# Designing a minibinder for a Micromonospora cupin

The target is a cupin type-2 domain-containing protein from Micromonospora.

Target sequence: MQSTNPATTSGVATFDHWYDFTEGGPVHRALLPFPSTAPAPFEVARWSVAPNTSNDLDVHRSREVWIIVSGTGTLTFADQTGVLRAGDVAAFDSRVPHQIRNDGPDPLVAISVYWLQADD

Starting binder sequence: SEEEEEDKELKEELKELLKKLAEYIAKEKGIEPSYDIDDLVDKGAEAIMEMFKDDDKSELKTFIKGLKKAVEKLEKQQ

This is the structural model for those sequences.
Amino acid sequence: MQSTNPATTSGVATFDHWYDFTEGGPVHRALLPFPSTAPAPFEVARWSVAPNTSNDLDVHRSREVWIIVSGTGTLTFADQTGVLRAGDVAAFDSRVPHQIRNDGPDPLVAISVYWLQADD
Amino acid sequence: SEEEEEDKELKEELKELLKKLAEYIAKEKGIEPSYDIDDLVDKGAEAIMEMFKDDDKSELKTFIKGLKKAVEKLEKQQ
Repeated sequence: MQSTNPATTSGVATFDHWYDFTEGGPVHRALLPFPSTAPAPFEVARWSVAPNTSNDLDVHRSREVWIIVSGTGTLTFADQTGVLRAGDVAAFDSRVPHQIRNDGPDPLVAISVYWLQADD
Repeated sequence: SEEEEEDKELKEELKELLKKLAEYIAKEKGIEPSYDIDDLVDKGAEAIMEMFKDDDKSELKTFIKGLKKAVEKLEKQQ
């Protein structure tokens, strides 16, 4: 049985879960510690994708915005592709599949801002 | 110092953008924003400034420019 999409395996070293202090180490992913006594209206995460790798294909209820802060990547969303560079932004509606591949020589560093839509 | 004044300006711009985003989300959900929105965005802006504290300032500036583009794009969809 075909069980996995190679681009979506968690074993691809495009992301680590949390902060790693090793020099030249894995991708940092830091969640914003949003101090609120009520649910924050959105969440923020910083992440990166190593050269010649991809993040996992992602699909979720939340709407999401990606803001590229350094590096480049080739975004695939729904049935389209496009190149994102530092300063570029992508916005995804609820449940739109999205994935980015870093074919460049430098880490791709991005920030996600995401939130649940009313229809959820 | 010039750096301290620049950080203050960047934080204020970030607060404005976070507030617009929170208001956009509230409108999208058909709810009233929390009466704590100013406090929330102040704390959110502080947290984001802290997230970039060890980085080149250019990364924070790039993020803020991108967030501005995102907010403008989202608001135009309404």

All structures and binding outcomes here are computed predictions, not measurements.

## Y to W at position 24, I to R at position 48

Q: The binder's Y24 (helix 1) hydrogen-bonds to target R63, and its I48 (helix 2) rests on target L32. Does the W24/R48 variant's predicted binding retain, exceed or fall short of the starting design's?

A: It falls short. W24 moves to target W115, while R48 touches target L32 and V44 and hydrogen-bonds to the L32 and P33 backbone. Losing the Y24 bond and binder D55's salt bridge to target R46 may outweigh these gains.

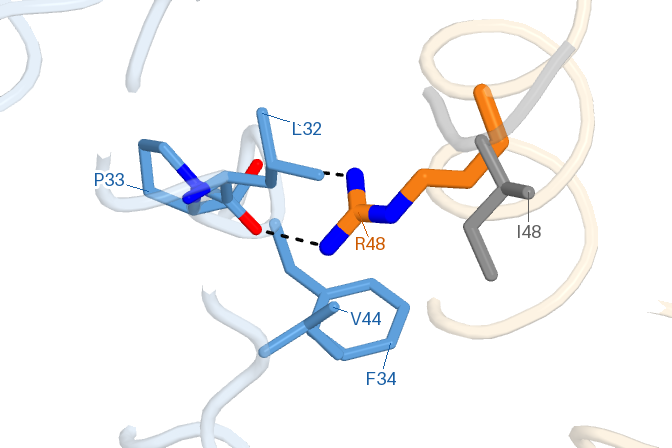
I to R at position 48 beside target L32, P33 and V44, with the old side chain gray, the new one orange and target residues blue. Dashes in these pictures mark polar contacts in a single prediction; only those that persist from model to model count as bonds in the text.

## E to D at position 28, D to M at position 39

Q: Binder E28 (helix 1) forms a salt bridge with target R63, hydrogen-bonds to W115 and touches Q117. Binder D39 (helix 2) has no steady contact. Is this variant predicted to bind less well than the starting design?

A: No, better, and it becomes the current lead. D28 keeps both bonds, lies against target R63 and adds a backbone hydrogen bond with target A118. M39 reaches target A38. Either the shorter acid or the new hydrophobic contact could be responsible.

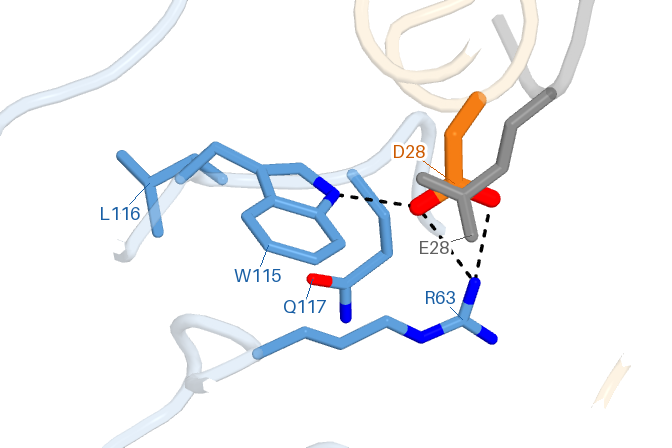
E to D at position 28, with target R63, W115 and Q117.

## L to R at position 40, F to N at position 63

Q: Binder L40 (helix 2) sits on target F34 and A40, and binder F63 (helix 3) covers target I67, V69 and I111. If built, would this variant be expected to beat the current lead?

A: Probably not; it would fall far short. The model finds no reliable bound arrangement. Both mutations put polar groups against hydrophobic surfaces, a likely cause, though their effects cannot be separated.

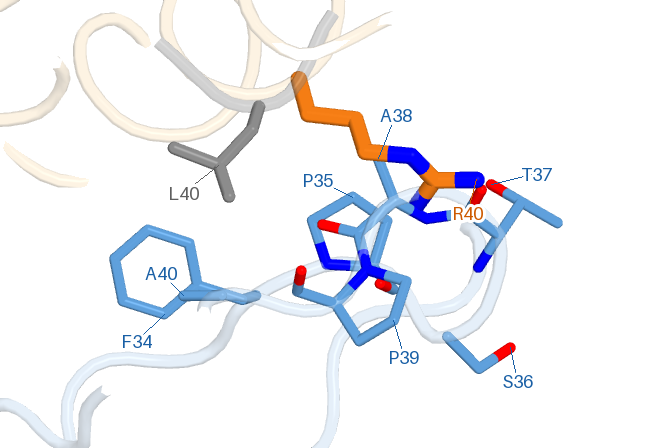
L to R at position 40, overlaid on the earlier pose, with target F34, A38 and A40.

## Y to I at position 35

Q: Binder Y35 lies in a loop, without steady target contact. What does I here do to predicted affinity?

A: It reduces it sharply. I35 makes no steady contact either, and binder F63 loses target V69. The contacts explain little; the tyrosine may support the binder's own fold.

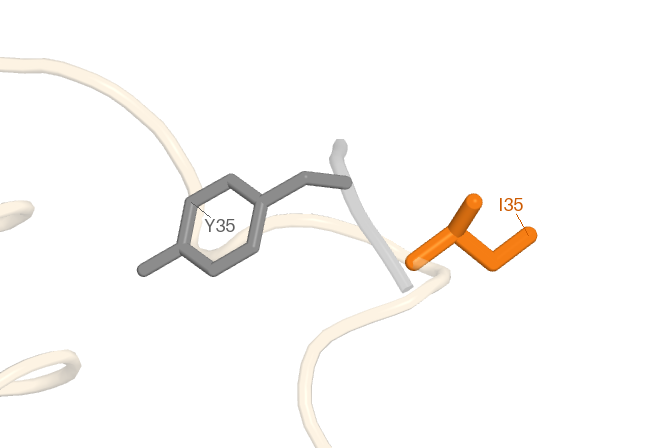
Y to I at position 35, with the old binder overlaid on the new pose and no target residue close enough to draw.

## L to A at position 40

Q: Binder L40 nestles against F34 and A40 in a target loop. Does the A40 variant retain, exceed or fall short of the current lead's predicted binding?

A: It falls far short. The alanine only grazes target F34, and binder K29 loses its hydrogen bond to the target's L116 backbone. This lone mutation suggests that the site needs leucine's hydrophobic bulk.

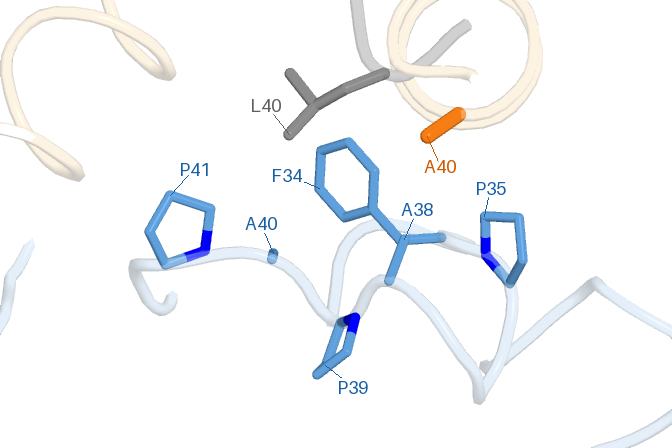
L to A at position 40, with target F34 and A40.

## K to I at position 43

Q: Binder K43 (helix 2) leans on target P35. Is the I43 variant predicted to bind less well than the current lead?

A: No, better, and it takes over as the current lead. I43 keeps the P35 contact, although binder I48 loses target L32. An uncharged, hydrophobic side chain probably suits the proline ring better.

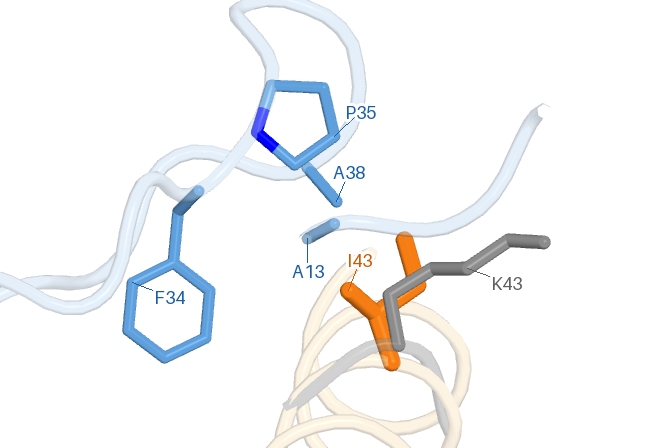
K to I at position 43, with target F34, P35 and A38.

## K to L at position 29, K to T at position 69

Q: Binder K29 (helix 1) touches target P41 and hydrogen-bonds to the L116 backbone. Binder K69 (helix 3) touches target V89 and hydrogen-bonds to the G87 backbone. If built, would this variant be expected to beat the current lead?

A: Probably not; it would fall far short. L29 contacts target P41, W115 and Q117, and T69 keeps V89. Both lysine hydrogen bonds vanish, as does binder D28's bond to target A118, and nonpolar contact apparently cannot compensate.

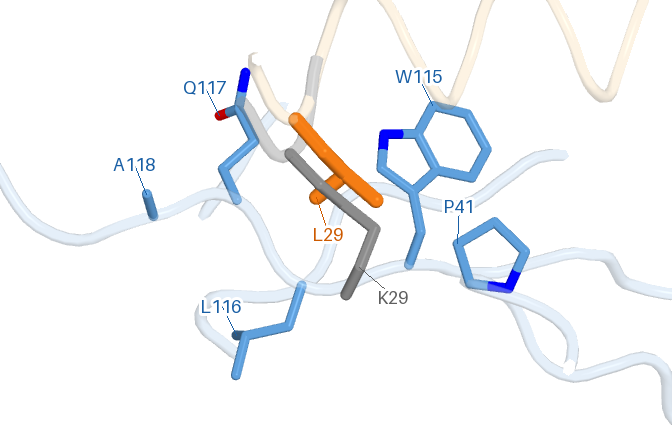
K to L at position 29, with target P41, W115, L116 and Q117.

## I to F at position 25, D to F at position 28

Q: In binder helix 1, I25 fits against target P41, F42 and W115, while D28 bonds to target R63, W115 and A118. What do two phenylalanines do to predicted affinity?

A: They reduce it greatly. F25 keeps the same partners, but F28 merely brushes target Q117. Losing the acid's salt bridge and hydrogen bonds is the likelier cause, though crowding at position 25 may contribute.

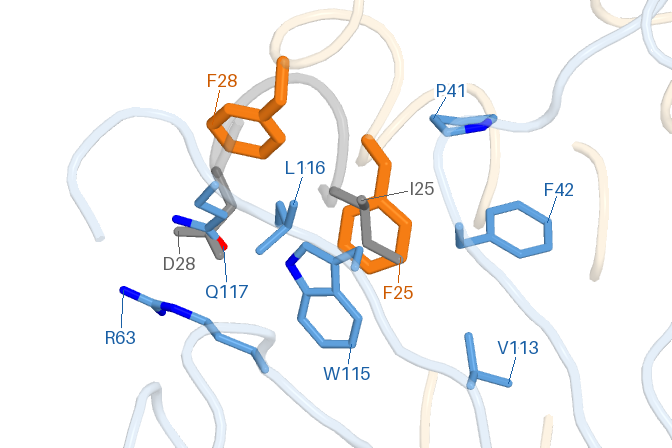
I to F at position 25 and D to F at position 28, with target P41, F42, R63 and W115.

## E to D at position 46

Q: Binder E46 (helix 2) only skims target V12. Does the D46 variant retain, exceed or fall short of the current lead's predicted binding?

A: It roughly retains it, and the lead is unchanged. D46 has no steady contact, so this position seems peripheral.

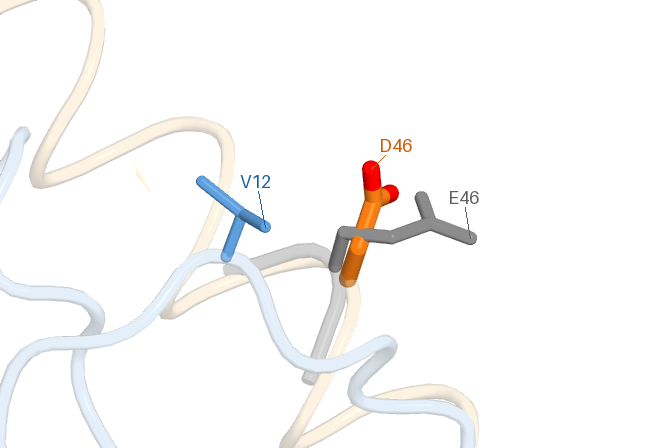
E to D at position 46, with target V12.

## K to L at position 29, T to I at position 62

Q: Binder K29 meets target P41 and the L116 backbone, and binder T62 (helix 3) rests on target V69 and A86. Is this variant predicted to bind less well than the current lead?

A: Yes, less well. I62 keeps the same partners. L29 again contacts target P41, W115 and Q117, while the bonds to target L116 and A118 disappear. That repeated loss implicates position 29 without isolating it.

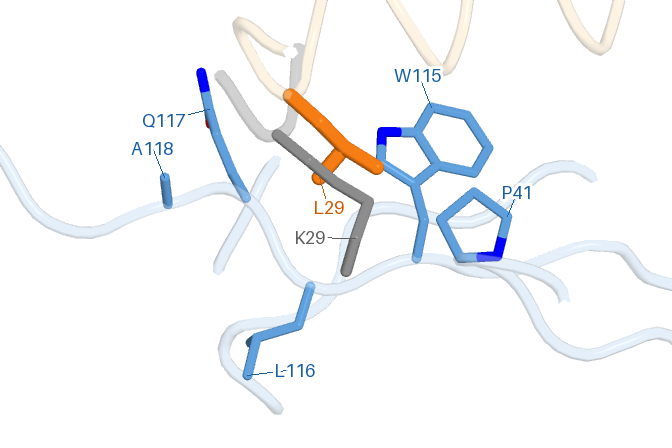
K to L at position 29, with target P41, W115, L116 and A118.

## K to R at position 69

Q: Binder K69 lies on target V89 and hydrogen-bonds to the G87 backbone. If built, would the R69 variant be expected to beat the current lead?

A: Probably not; it would fall short. R69 keeps the G87 bond and forms a salt bridge with target D88, but leaves V89. Lysine's contact with that valine may matter more than the added charge pair.

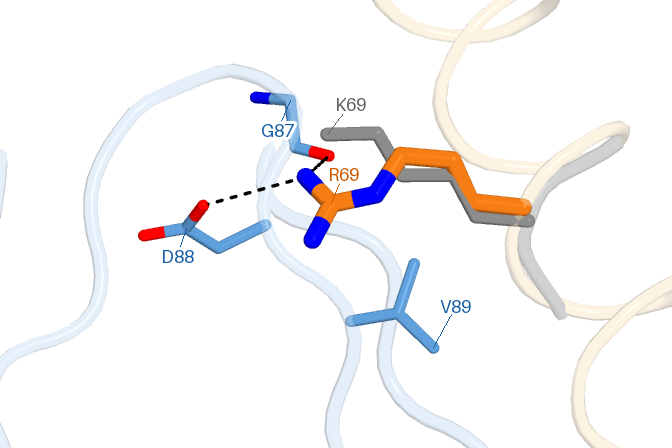
K to R at position 69, with target G87, D88 and V89.

## G to N at position 66

Q: Binder G66 (helix 3) lightly touches target I67, G87 and V89. What does N here do to predicted affinity?

A: It reduces it drastically, and no dependable docked structure emerges. Glycine probably lets the helix approach the target's strands so closely that asparagine has no room.

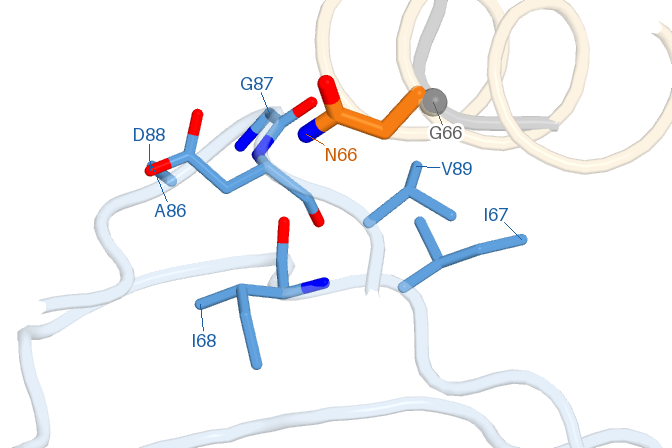
G to N at position 66, overlaid on the earlier pose, with target I67, G87 and V89.

## A to V at position 70

Q: Binder A70 (helix 3) touches target I67. Does the V70 variant retain, exceed or fall short of the current lead's predicted binding?

A: It roughly retains it, so A70 stays. V70 adds target V65 and V89, but binder K73 loses target A91, and binder L74 loses target V65 and W115. Gains and losses appear to cancel.

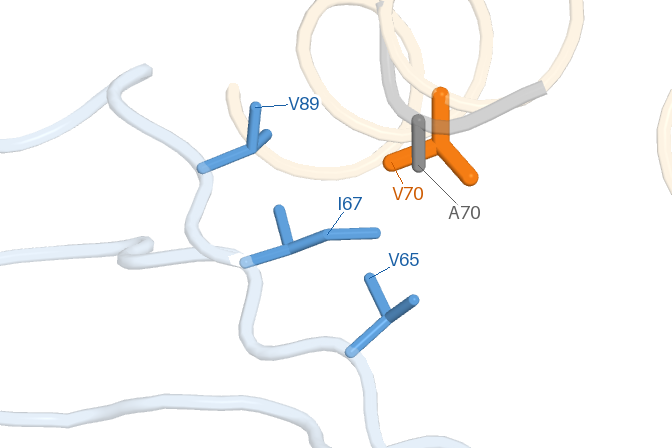
A to V at position 70, with target V65, I67 and V89.

## A to I at position 22, E to Y at position 59

Q: Binder A22 (helix 1) scarcely reaches target P41 and F42, and binder E59 (helix 3) touches target V69. Is this variant predicted to bind less well than the current lead?

A: No, better, and it becomes the current lead. I22 settles onto target P41 and F42, plausibly filling a hydrophobic gap. Y59 contacts target V109 and S70, hydrogen-bonding to the serine. Either mutation could supply the gain, which comes despite binder M39 leaving target A38.

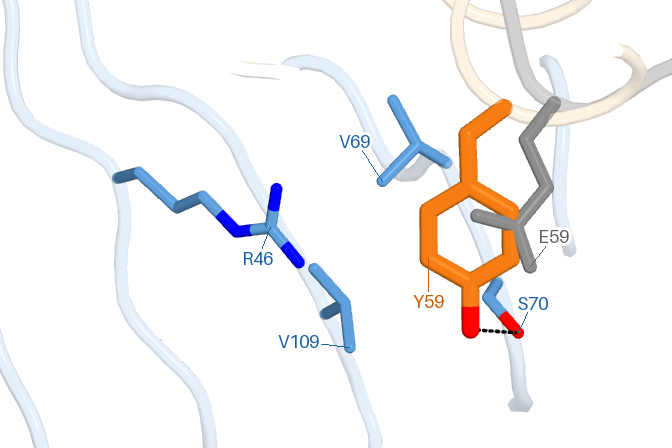
E to Y at position 59, with target V69, S70 and V109.

## L to F at position 67

Q: Binder L67 (helix 3) sits against target I67. If built, would the F67 variant be expected to beat the current lead?

A: Probably not; it would fall short. F67 keeps the same partner, so the contacts give no clear reason. The rigid ring may simply fit less comfortably.

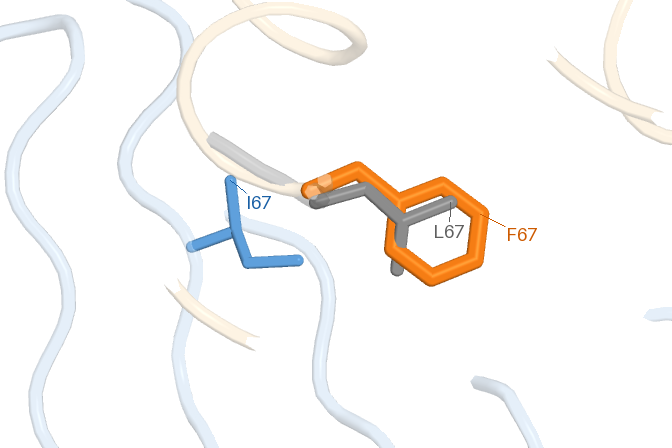
L to F at position 67, with target I67.

## D to E at position 36, E to D at position 46

Q: Neither binder D36 (in a loop) nor E46 steadily touches the target in the current lead. What does exchanging these acids do to predicted affinity?

A: It leaves it about the same, and neither mutation is kept. E36 grazes target T37 and A38, while D46 has no steady partner. Side-chain length seems unimportant at these edges.

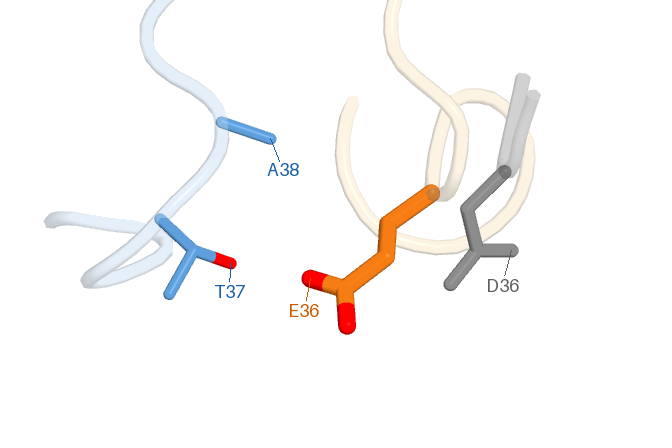
D to E at position 36, with target T37 and A38.

## D to E at position 36, Y to T at position 59

Q: Binder D36 has no steady partner, while binder Y59 hydrogen-bonds to target S70 and touches V109. Does this variant retain, exceed or fall short of the current lead's predicted binding?

A: It roughly retains it, and the lead stands. E36 makes no steady contact, and T59 shifts to target V69. Tyrosine's hydrogen bond therefore looks dispensable, hinting that I22 may account for the earlier gain.

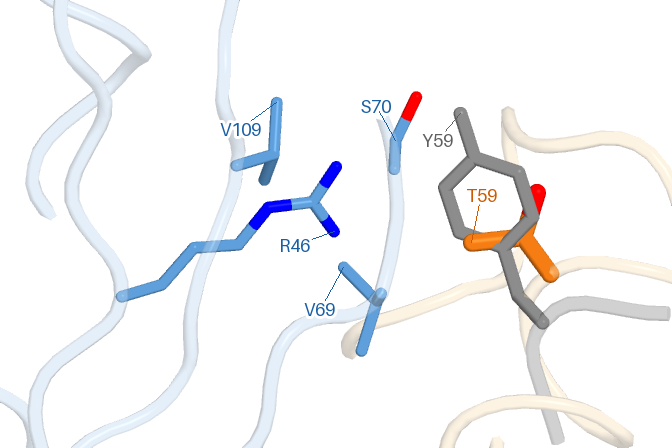
Y to T at position 59, with target V69, S70 and V109.

## K to Q at position 29, L to N at position 40

Q: Binder K29 touches target P41 and W115 and bonds to the L116 backbone. Binder L40 contacts target F34, A38, P39 and A40. Is this variant predicted to bind less well than the current lead?

A: Yes, far less well. Q29 hydrogen-bonds to the target backbone at P41 and L116 but gives up lysine's packing, and N40 keeps only target F34. Given the alanine result, losing L40 is the stronger suspect.

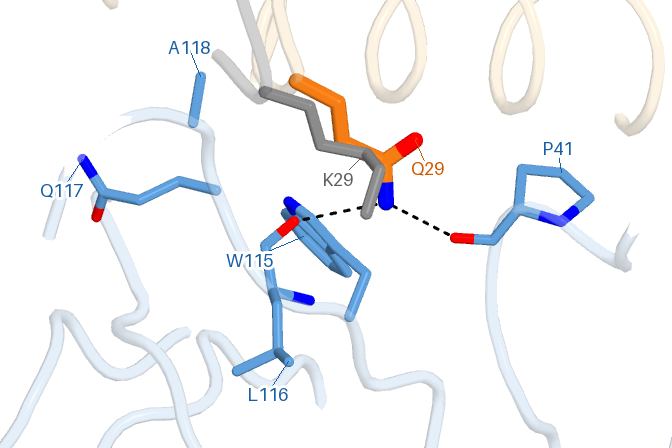
K to Q at position 29, with target P41, W115 and L116.

## G to N at position 66, with I22 and Y59 present

Q: Binder G66 still just brushes target I67, G87 and V89. If built on this newer background, would the N66 variant be expected to beat the current lead?

A: Probably not; it would fall far short. Again the model cannot place the binder with confidence, reinforcing the inference that space here is tight.

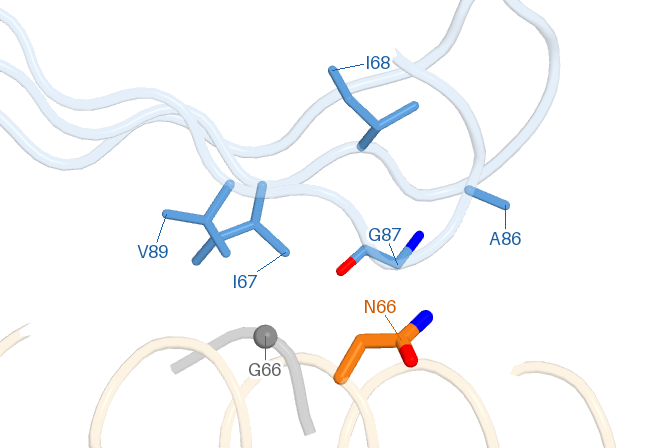
G to N at position 66, overlaid on the earlier pose, with target I67, G87 and V89.

## The best design and what the target favors

The best design carries A to I at position 22, E to D at position 28, D to M at position 39, K to I at position 43 and E to Y at position 59. It is predicted to bind far better than the starting design, with a confidently modelled interface.

Final binder sequence: SEEEEEDKELKEELKELLKKLIEYIAKDKGIEPSYDIDMLVDIGAEAIMEMFKDDDKSYLKTFIKGLKKAVEKLEKQQ

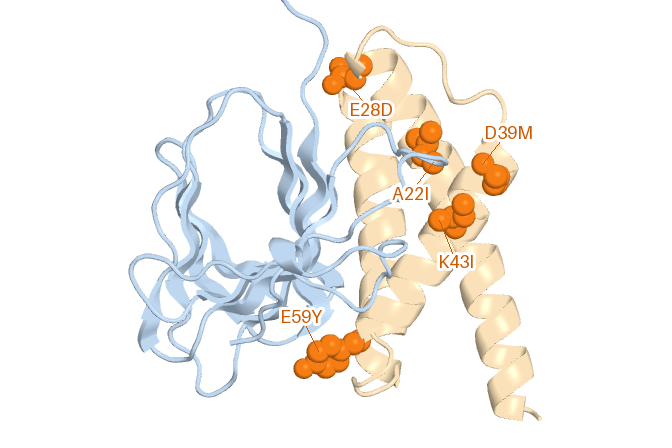
The final complex, with the target pale blue, the binder pale orange and side chains that differ from the start as orange spheres.

The predictions favor hydrophobic side chains against the target's loops: binder L21, I22 and I25 around target P41 and F42, binder L40 at target F34, and binder I43 on target P35. Across the target's strands, binder M51, F52, F63 and L67 cover the patch formed by target I67, V69 and I111, with glycine at position 66 apparently allowing a close approach.

Around this core, they favor acids at binder positions 28 and 55, facing target R63 and R46, and lysines at 29 and 69, which combine nonpolar contact with hydrogen bonds to the target backbone. Binder positions 36, 46, 59 and 70 tolerate the alternatives tried.

They argue against a small or polar residue at binder position 40, asparagine at 66, phenylalanine at 67, arginine at 69 and giving up the polar bonds at 28 and 29. They also favor keeping binder Y35, even though it makes no steady contact with the target.